A nanobody against a SirA-like protein

How does a binder grip a surface where exposed backbone, greasy side chains and charges of both signs lie side by side? Hydrophobic groups gain from being covered, but any polar group taken out of water needs a new partner. That is the problem posed by this site on a SirA-like protein from Eubacteriales.

Here is the target: MKHNIFDARGRSCPEPVLITKQAVENFKGSSFEVIVDSVVAVENIKRFVKSKGLNIKVIENNEDYNILIQK

And here is the starting nanobody, 123 residues long: QVQLVETGGGLVQAGGSLRLSCAASGSTSSINIIGWFRQAPGKEREFVATISWSGDYTYYADSVKGRFTISRDNGKNMVYLQMHSLKPEDTAIYYCAATTTYSLTDPEIFPYWGQGTQVTVSS

Backbone model:
């Protein structure tokens, strides 16, 4: 199984959500991850992902957040 | 488009070191992520390490963390993979690859590939 990770670190609103949206639209597997480095990006991605009916899990890793998004 | 050329592969004893280089040319302003994948005989191509084109953000496969370092030479369109503490299981063809997306790990989303350089680690 392929594990897809997308980088949204160092980006300001709205880029982290746009990167996540593109990943959702082009994603072929059952899950993918987005890495962000701000809590605001985490919250914005949560709202977007939940609006699409997808599952979300957030793991804090050092100063970054790994956001797992599942169908 | 983008052309990628790898150099630096070779034969090395276990525990040894190698530095791989990747020269990028062409329409490089469109690149967002660049890095290294590898393919051992009989296995699928797997992620090794990627770096943002800015050079600020790196990502590593768990199997190479602490042993490999990816870096970018500002102004020269060069990407390097410094490999230390090499193991026989690191034996593979190493490919430089670049994408216009923000994918760090999925080889299917990387449209630009070099021809590969062989790394062989003897025990």
């Amino acid at each position: 199984m392929k594990h897809n990770i997308f980088d949204a670190r160092g980006r300001s609103c709205p880029e982290p959500v746009l990167i996540t949206k593109q990943a959702v639209e082009n994603f072929k597997g059952s899950s993918f991850e987005v890495i962000v480095d701000s809590v605001v990006a985490v919250e914005n991605i949560k709202r977007f992902v939940k609006s699409k009916g997808l599952n979300i899990k957030v793991i804090e890793n050092n100063e970054d957040y790994n956001i797992l998004i599942q169908k | 488009q983008v052309q990628l050329v790898e150099t630096g592969g070779g034969l090395v004893q276990a525990g040894g070191s190698l530095r791989l280089s990747c020269a990028a040319s062409g329409s490089t302003s469109s690149i967002n992520i660049i890095g290294w994948f590898r393919q051992a005989p009989g296995k699928e191509r797997e992620f090794v390490a990627t770096i943002s084109w800015s050079g600020d953000y790196t990502y590593y496969a768990d199997s190479v963390k602490g042993r490999f370092t990816i870096s970018r030479d500002n102004g020269k369109n060069m990407v390097y993979l410094q490999m230390h503490s090499l193991k026989p299981e690191d034996t593979a063809i190493y490919y430089c690859a670049a994408t216009t997306t923000y994918s760090l790990t999925d080889p299917e989303i990387f449209p630009y590939w070099g021809q590969g350089t062989q790394v062989t680690v003897s025990s």

Numbering runs sequentially along each chain and follows no antibody scheme. Everything here is computed: the structures are predictions, and a model's assessment of the interface decides each outcome, with no experiment behind it.

At the outset, the binder's CDR3 lies along a target strand, where its L104 and Y102 pair backbone to backbone with the target's I5 and D7. From CDR2, Y57 and T58 meet the target's R9, and Y59 covers I5 and I35. Each step tests a few substitutions on the current lead, the best design so far.

1. We begin in CDR3 with Y102R, L104F and D106N, and the variant is predicted to bind worse. It cannot be placed reliably, so we know only the old contacts: Y102 against the target's R11 and I19, L104 against I5 and D7, and D106 hydrogen-bonded to N4. An arginine near R11 may be repelled, but any of the substitutions could be responsible. The starting design stays.

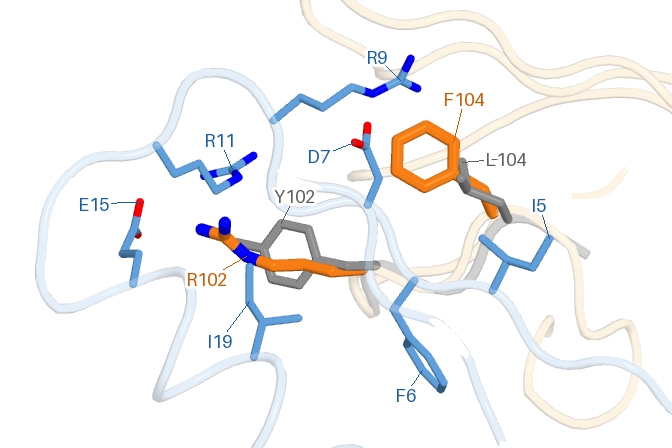
Y102R and L104F, laid onto the earlier pose near target I5, D7, R11 and I19, with old side chains gray, new ones orange and target residues blue. Here and below, any dashes link polar atoms that lie close in one sampled model; the description keeps to bonds found in a majority of the models.

2. With Y102M, T105M and E108Q, predicted affinity falls, and again the pose is uncertain. In the current lead, T105 hydrogen-bonds to the backbone of the target's H3 and I5, and E108 forms a salt bridge with K2. Methionine has no hydroxyl and glutamine no charge, so both anchors are plausibly at risk.

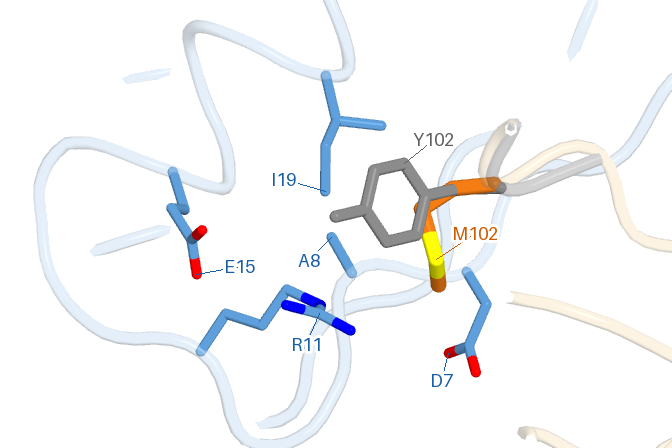
Y102M superimposed on the earlier pose, with target D7, R11, E15 and I19.

3. S52R and S54N in CDR2, with T105N in CDR3, are predicted to boost binding greatly. S52 only grazed the target's D7; R52 forms a salt bridge with it and hydrogen-bonds to the backbone of R9, despite the nearby positive charges of R9 and R11. N105 keeps threonine's backbone hydrogen bonds, and position 54 has no lasting contact either way. Elsewhere, the binder's N32 gains a hydrogen bond to R11 and Y102 reaches F6, while Y57 leaves G10. R52 is the most visible explanation, though it is not tested alone. All three substitutions go into the new lead.

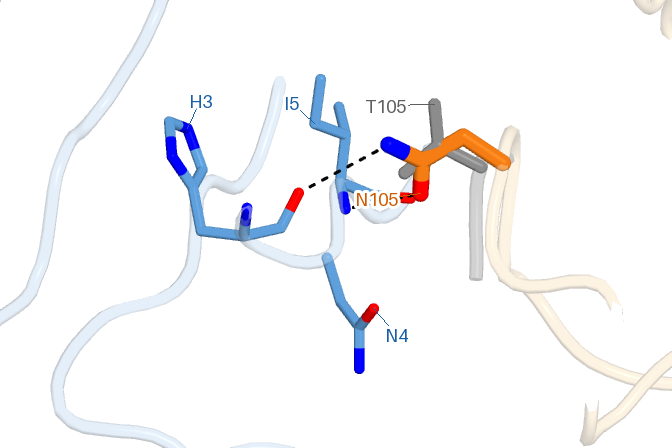
T105N beside target H3, N4 and I5.

4. Y57R with N105T is expected to reduce affinity sharply. Y57 lay against the target's R9; R57 does too and adds a salt bridge to D37, but it brings positive charge next to R9. Threonine at 105 makes the same contacts as asparagine. Repulsion at 57 is a reasonable suspect, although the contacts may miss a real advantage of N105. The current lead stands.

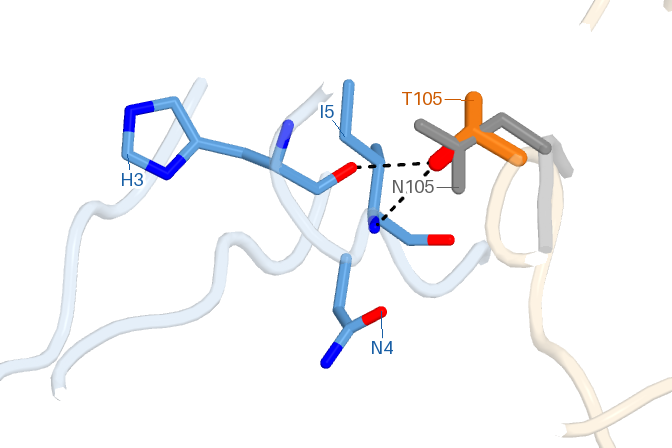
N105T with target H3, N4 and I5.

5. Next come Y57L, Y102R and L104P, a combination predicted to bind much worse. The model finds no dependable arrangement. In the current lead, Y57 rests on the target's R9, Y102 hydrogen-bonds to E15, and L104 pairs with the backbone of I5. Proline lacks a backbone NH and may disrupt that pairing, while arginine again risks repulsion from R11.

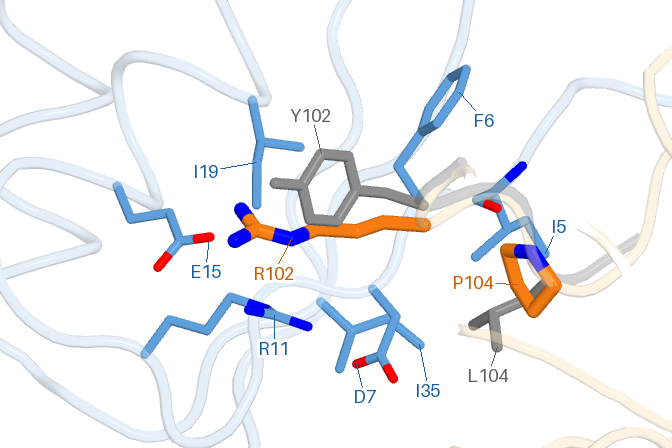
Y102R and L104P overlaid on the earlier pose, near target I5, D7, R11 and I19.

6. Y102F and N105I are predicted to diminish binding. Phenylalanine keeps the backbone pairing with the target's D7 and still covers R11 and I19, but loses the hydrogen bond to E15 and the contact with F6. Isoleucine touches I5 without asparagine's hydrogen bonds. The binder's N32 and D106 also lose theirs, to R11 and N4. The likely lesson is that nonpolar contact does not repay these polar losses.

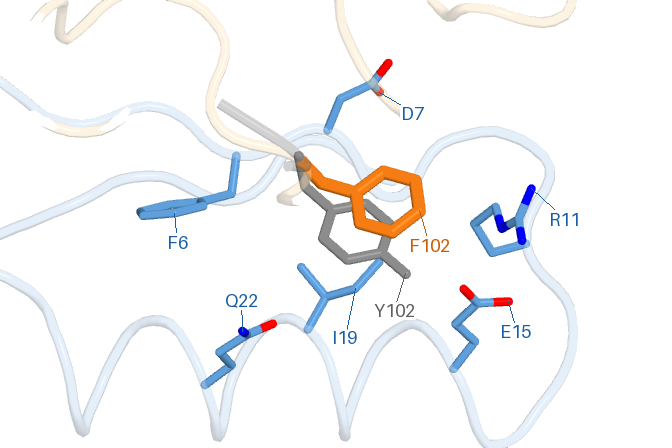
Y102F among target F6, D7, R11, E15 and I19.

7. For L104Y with N105Y, predicted affinity falls steeply. Both original residues sit against the target's I5 and hydrogen-bond to its backbone. Adjacent aromatic rings may be too bulky for so close an approach, but without a trustworthy pose that remains a guess.

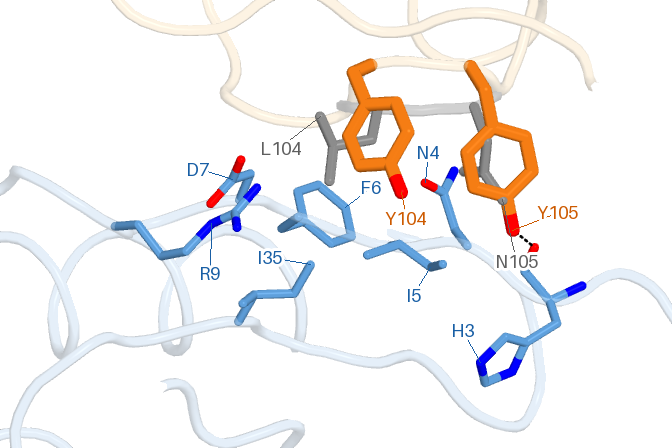
L104Y and N105Y, with target H3, N4, I5 and D7.

8. N105K and D106L give a variant predicted to bind far worse. K105 keeps contact with the target's I5 but drops the backbone hydrogen bonds to H3 and I5. L106 spreads over K2, H3 and N4, giving up aspartate's hydrogen bond to N4. There are gains, including a hydrogen bond from the binder's S103 to N4 and a salt bridge from E108 to K2, yet they apparently cannot compensate.

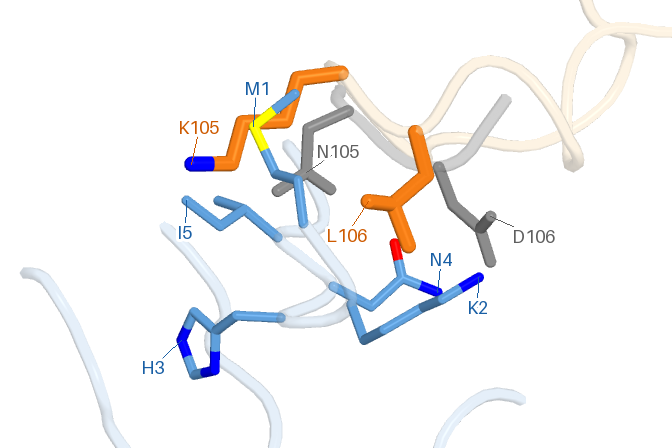
N105K and D106L next to target K2, H3, N4 and I5.

9. Now take Y102F, L104I and I109L, which are expected to reduce affinity. F102 again forfeits the hydrogen bond to the target's E15. I104 keeps its backbone pairing with I5 but no longer touches D7, while L109 settles against F6, which isoleucine only brushed. Farther off, the binder's N32 and T58 lose hydrogen bonds to R11 and R9, and Y59 leaves I35. Even conservative substitutions seem able to loosen the wider interface.

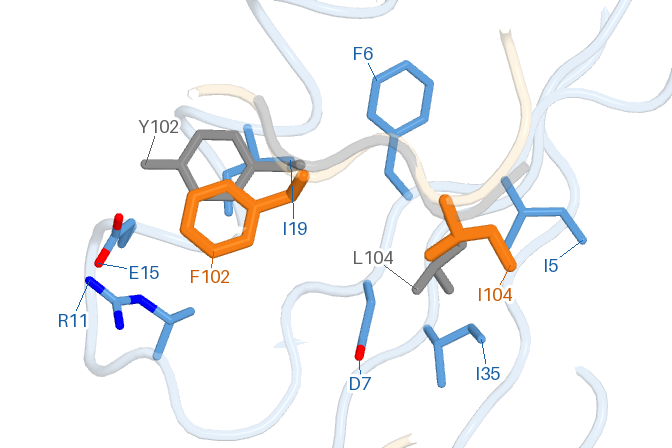
Y102F and L104I with target I5, D7, R11 and I19.

10. S103R together with D106Y is predicted to diminish binding substantially. The small S103 sat against the target's F6, and D106 hydrogen-bonded to N4. Both replacements are larger and make the loop more positive near K2. Crowding or charge could matter, but the pose is too uncertain to say.

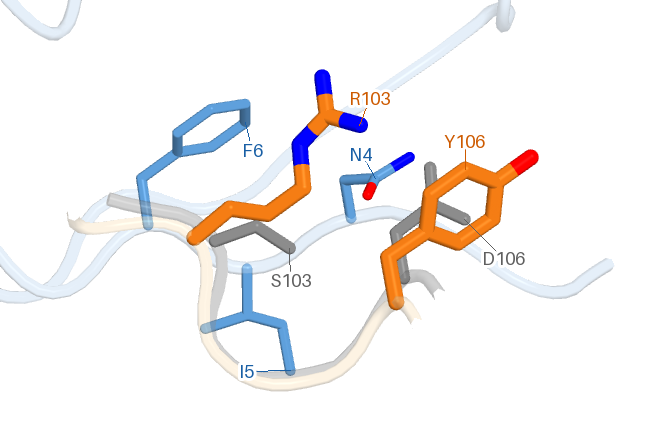
S103R and D106Y near target N4, I5 and F6.

11. With Y102D and I109R in CDR3, predicted affinity rises. Tyrosine lay against the target's R11; aspartate forms a salt bridge with it. The backbone pairing with D7 and the contact with I19 survive, although the contacts with E15 and F6 go. R109 now leans on F6, and the binder's R52 is no longer close to R9's charge. Matching R11 with an acid is an appealing explanation, but the two substitutions share the result. Both are carried forward in the new lead.

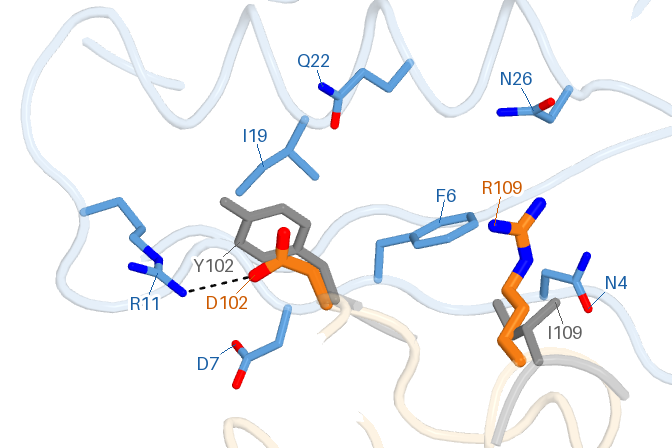
Y102D and I109R with target F6, D7, R11 and I19.

12. The pair R52K and L104H is predicted to bind much worse, and no convincing pose emerges. R52 engaged both the target's D7 side chain and the R9 backbone. Lysine keeps the charge but lacks the broad guanidinium group that may let arginine do both. Histidine, meanwhile, puts a polar ring where leucine covered I5.

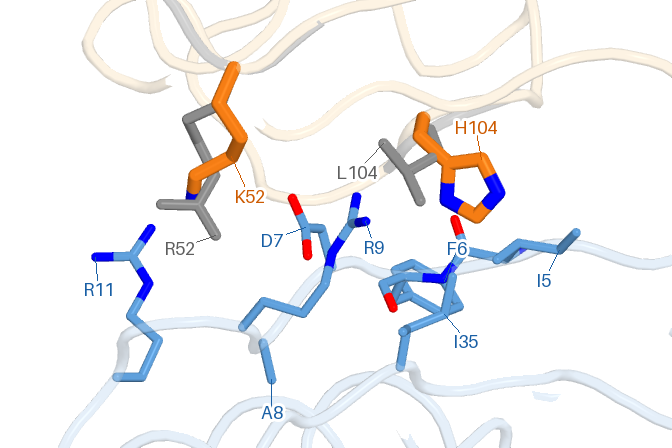
R52K and L104H placed onto the earlier pose, near target I5, D7, R9 and R11.

13. D102Y, S103I and L104M are expected to reduce affinity markedly. Tyrosine recovers its hydrogen bond to the target's E15 but gives up the salt bridge with R11. M104 keeps the backbone pairing, yet loses leucine's side-chain contact with I5. I103 touches N4 as well as F6, while the binder's R109 comes off F6. The losses at 102 and 104 look the likelier causes, and the current lead is unchanged.

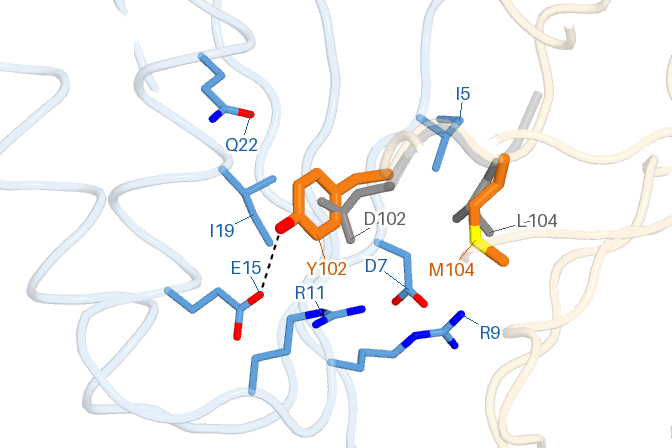
D102Y and L104M with target I5, D7, R11 and E15.

14. S103I and R109A are expected to enhance affinity greatly. Where serine touched only the target's F6, isoleucine lies across both N4 and F6, a sensible use of a branched hydrophobic side chain. A109 gives up arginine's contact with F6. Elsewhere, the binder's R52 fits more closely against D7, and D106 trades its packing against N4 for a salt bridge with K2. We cannot divide the credit between adding isoleucine and removing arginine, but notice that S103I was also in the previous step: its company matters. This becomes the current lead.

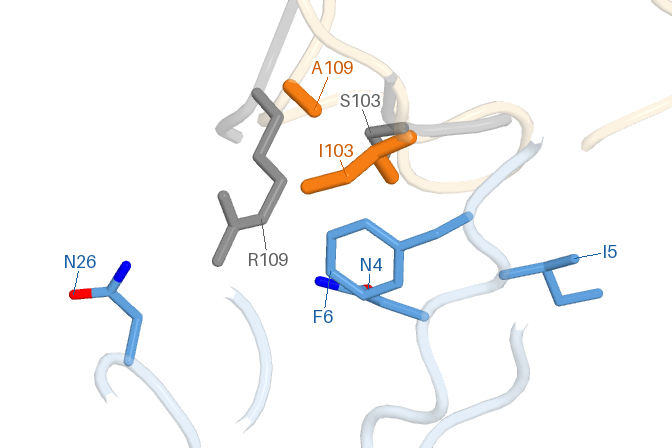
S103I and R109A beside target N4 and F6.

15. I33H in CDR1 and E108Y in CDR3 make a variant predicted to bind worse. I33 scarcely reached the target's D7, whereas histidine touches it and forms a hydrogen bond. But Y108 loses glutamate's salt bridge with K2 and finds no stable replacement. The binder's N32 also loses its hydrogen bond to R11, and R52 fits less closely against D7. The new bond seems not to cover these costs.

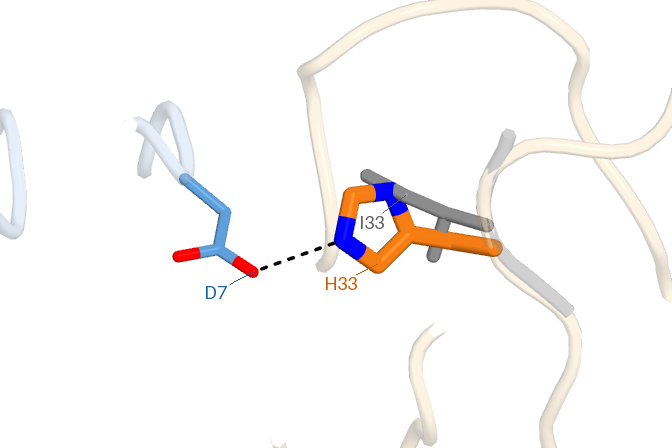
I33H next to target D7.

16. Predicted affinity falls a long way with N32I and N105R. The binder's N32 hydrogen-bonded to the target's R11, which an isoleucine side chain cannot do. N105 bonded to the backbone of H3 and I5, where arginine may be too long. The variant has no reliable placement, so both explanations are tentative.

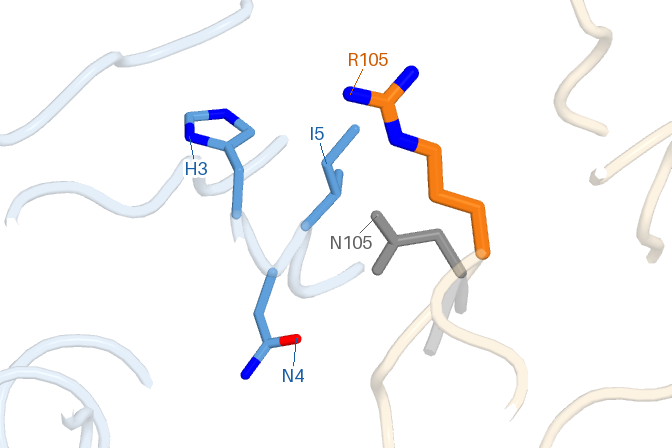
N105R with target H3, N4 and I5.

17. Y59W plus N105V is predicted to diminish binding severely. Tryptophan covers the target's I5 and I35 just as tyrosine did. Valine touches I5 but loses the contact with N4 and the backbone hydrogen bonds, and the binder's N32 lets go of R11. As with isoleucine and lysine at 105, the missing bonds are the natural suspect, though the larger ring at 59 may contribute.

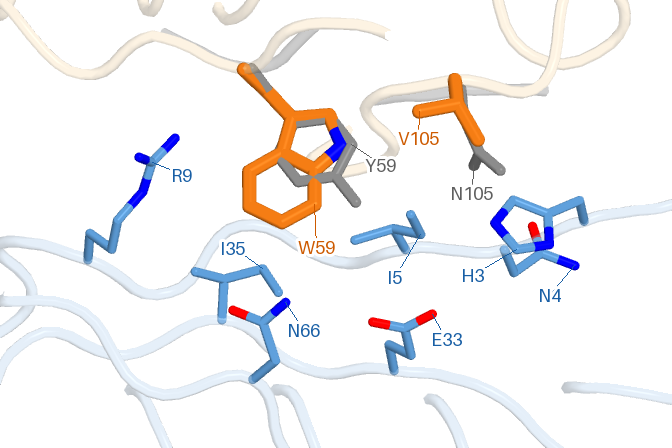
Y59W and N105V with target H3, N4, I5 and I35.

18. R52W and D102R are predicted to bind far worse as a pair. W52 hydrogen-bonds to the target's D7 and lies against R9, but the salt bridge and the bond to R9's backbone are gone. R102 finds a salt bridge with E15, at the price of facing R11 with a like charge. The binder's Y57 gains a hydrogen bond to D37, while N32 loses its own to R11. The original charge pairs at D7 and R11 appear to be worth more than these replacements.

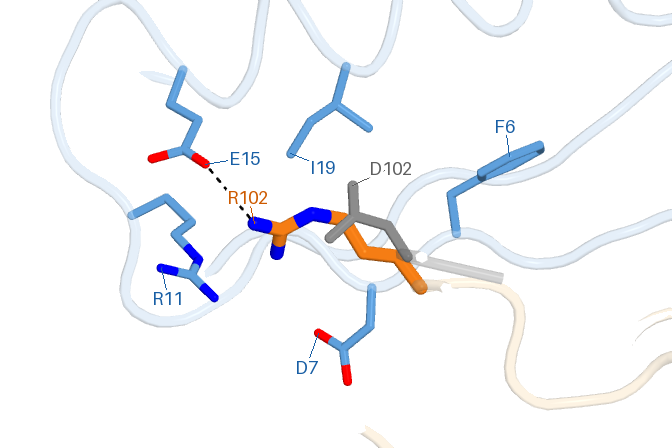
D102R among target D7, R11, E15 and I19.

19. N32G, R52S and D106E are expected to reduce affinity considerably, and the model cannot settle on a pose. Glycine has no side chain to offer the target's R11, and serine cannot form a salt bridge with D7. Glutamate keeps the charge that paired D106 with K2, so it seems the mildest change, but we cannot separate the three.

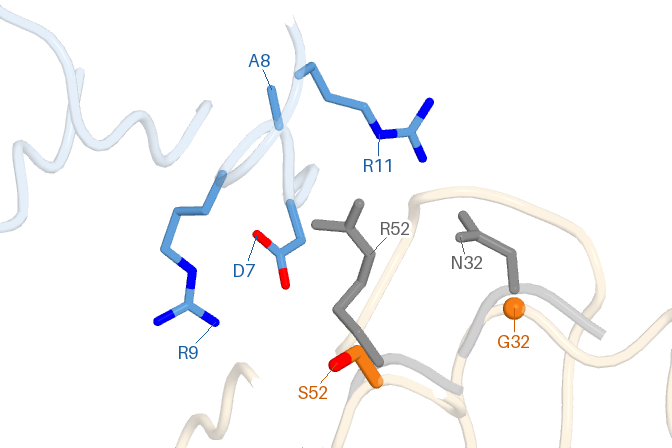
R52S and N32G set onto the earlier pose, near target D7, R9 and R11.

The best design overall is the lead from step 14. It carries S52R, S54N, Y102D, S103I, T105N and I109A, has a confidently modelled interface, and is predicted to bind far better than the start.

Its sequence is: QVQLVETGGGLVQAGGSLRLSCAASGSTSSINIIGWFRQAPGKEREFVATIRWNGDYTYYADSVKGRFTISRDNGKNMVYLQMHSLKPEDTAIYYCAATTTDILNDPEAFPYWGQGTQVTVSS

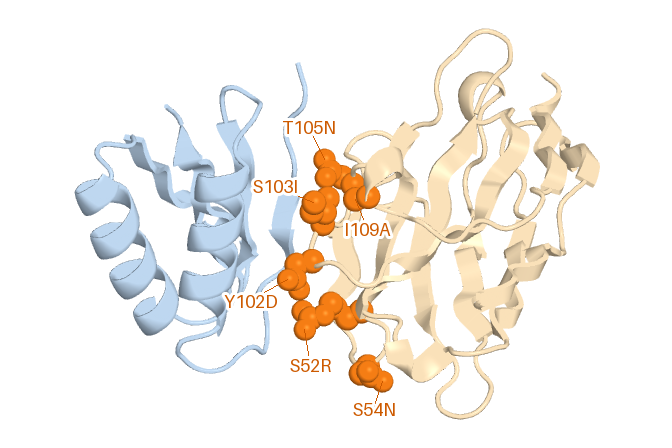
The whole final complex, target pale blue and binder pale orange, with side chains that differ from the start as orange spheres.

So what does this target want? Bearing in mind that substitutions always came in groups, the predictions favor a CDR3 that follows the target's strand, pairing its backbone at 102 and 104 with D7 and I5. At binder position 105 they favor a compact polar side chain, asparagine in the best design, that can hydrogen-bond to the backbone of H3 and I5.

Around that core, they favor matched charges and polar partners: the binder's R52 for the target's D7, D102 and N32 for R11, and acids at 106 and 108 for K2. The hydrophobic patches are served by isoleucine at 103 over F6, leucine at 104 over I5, and tyrosine at 59 over I5 and I35. The binder's Y57 and the backbone of T58 hold R9, while 54 and 109 make no steady contact in the best design.

The predictions argue against arginine at 57 or 102, where it faces the target's own arginines, against replacing R52 or L104, and against long, bulky or nonpolar side chains at 105. Above all, they discourage buying a new contact with an established hydrogen bond to the target's backbone.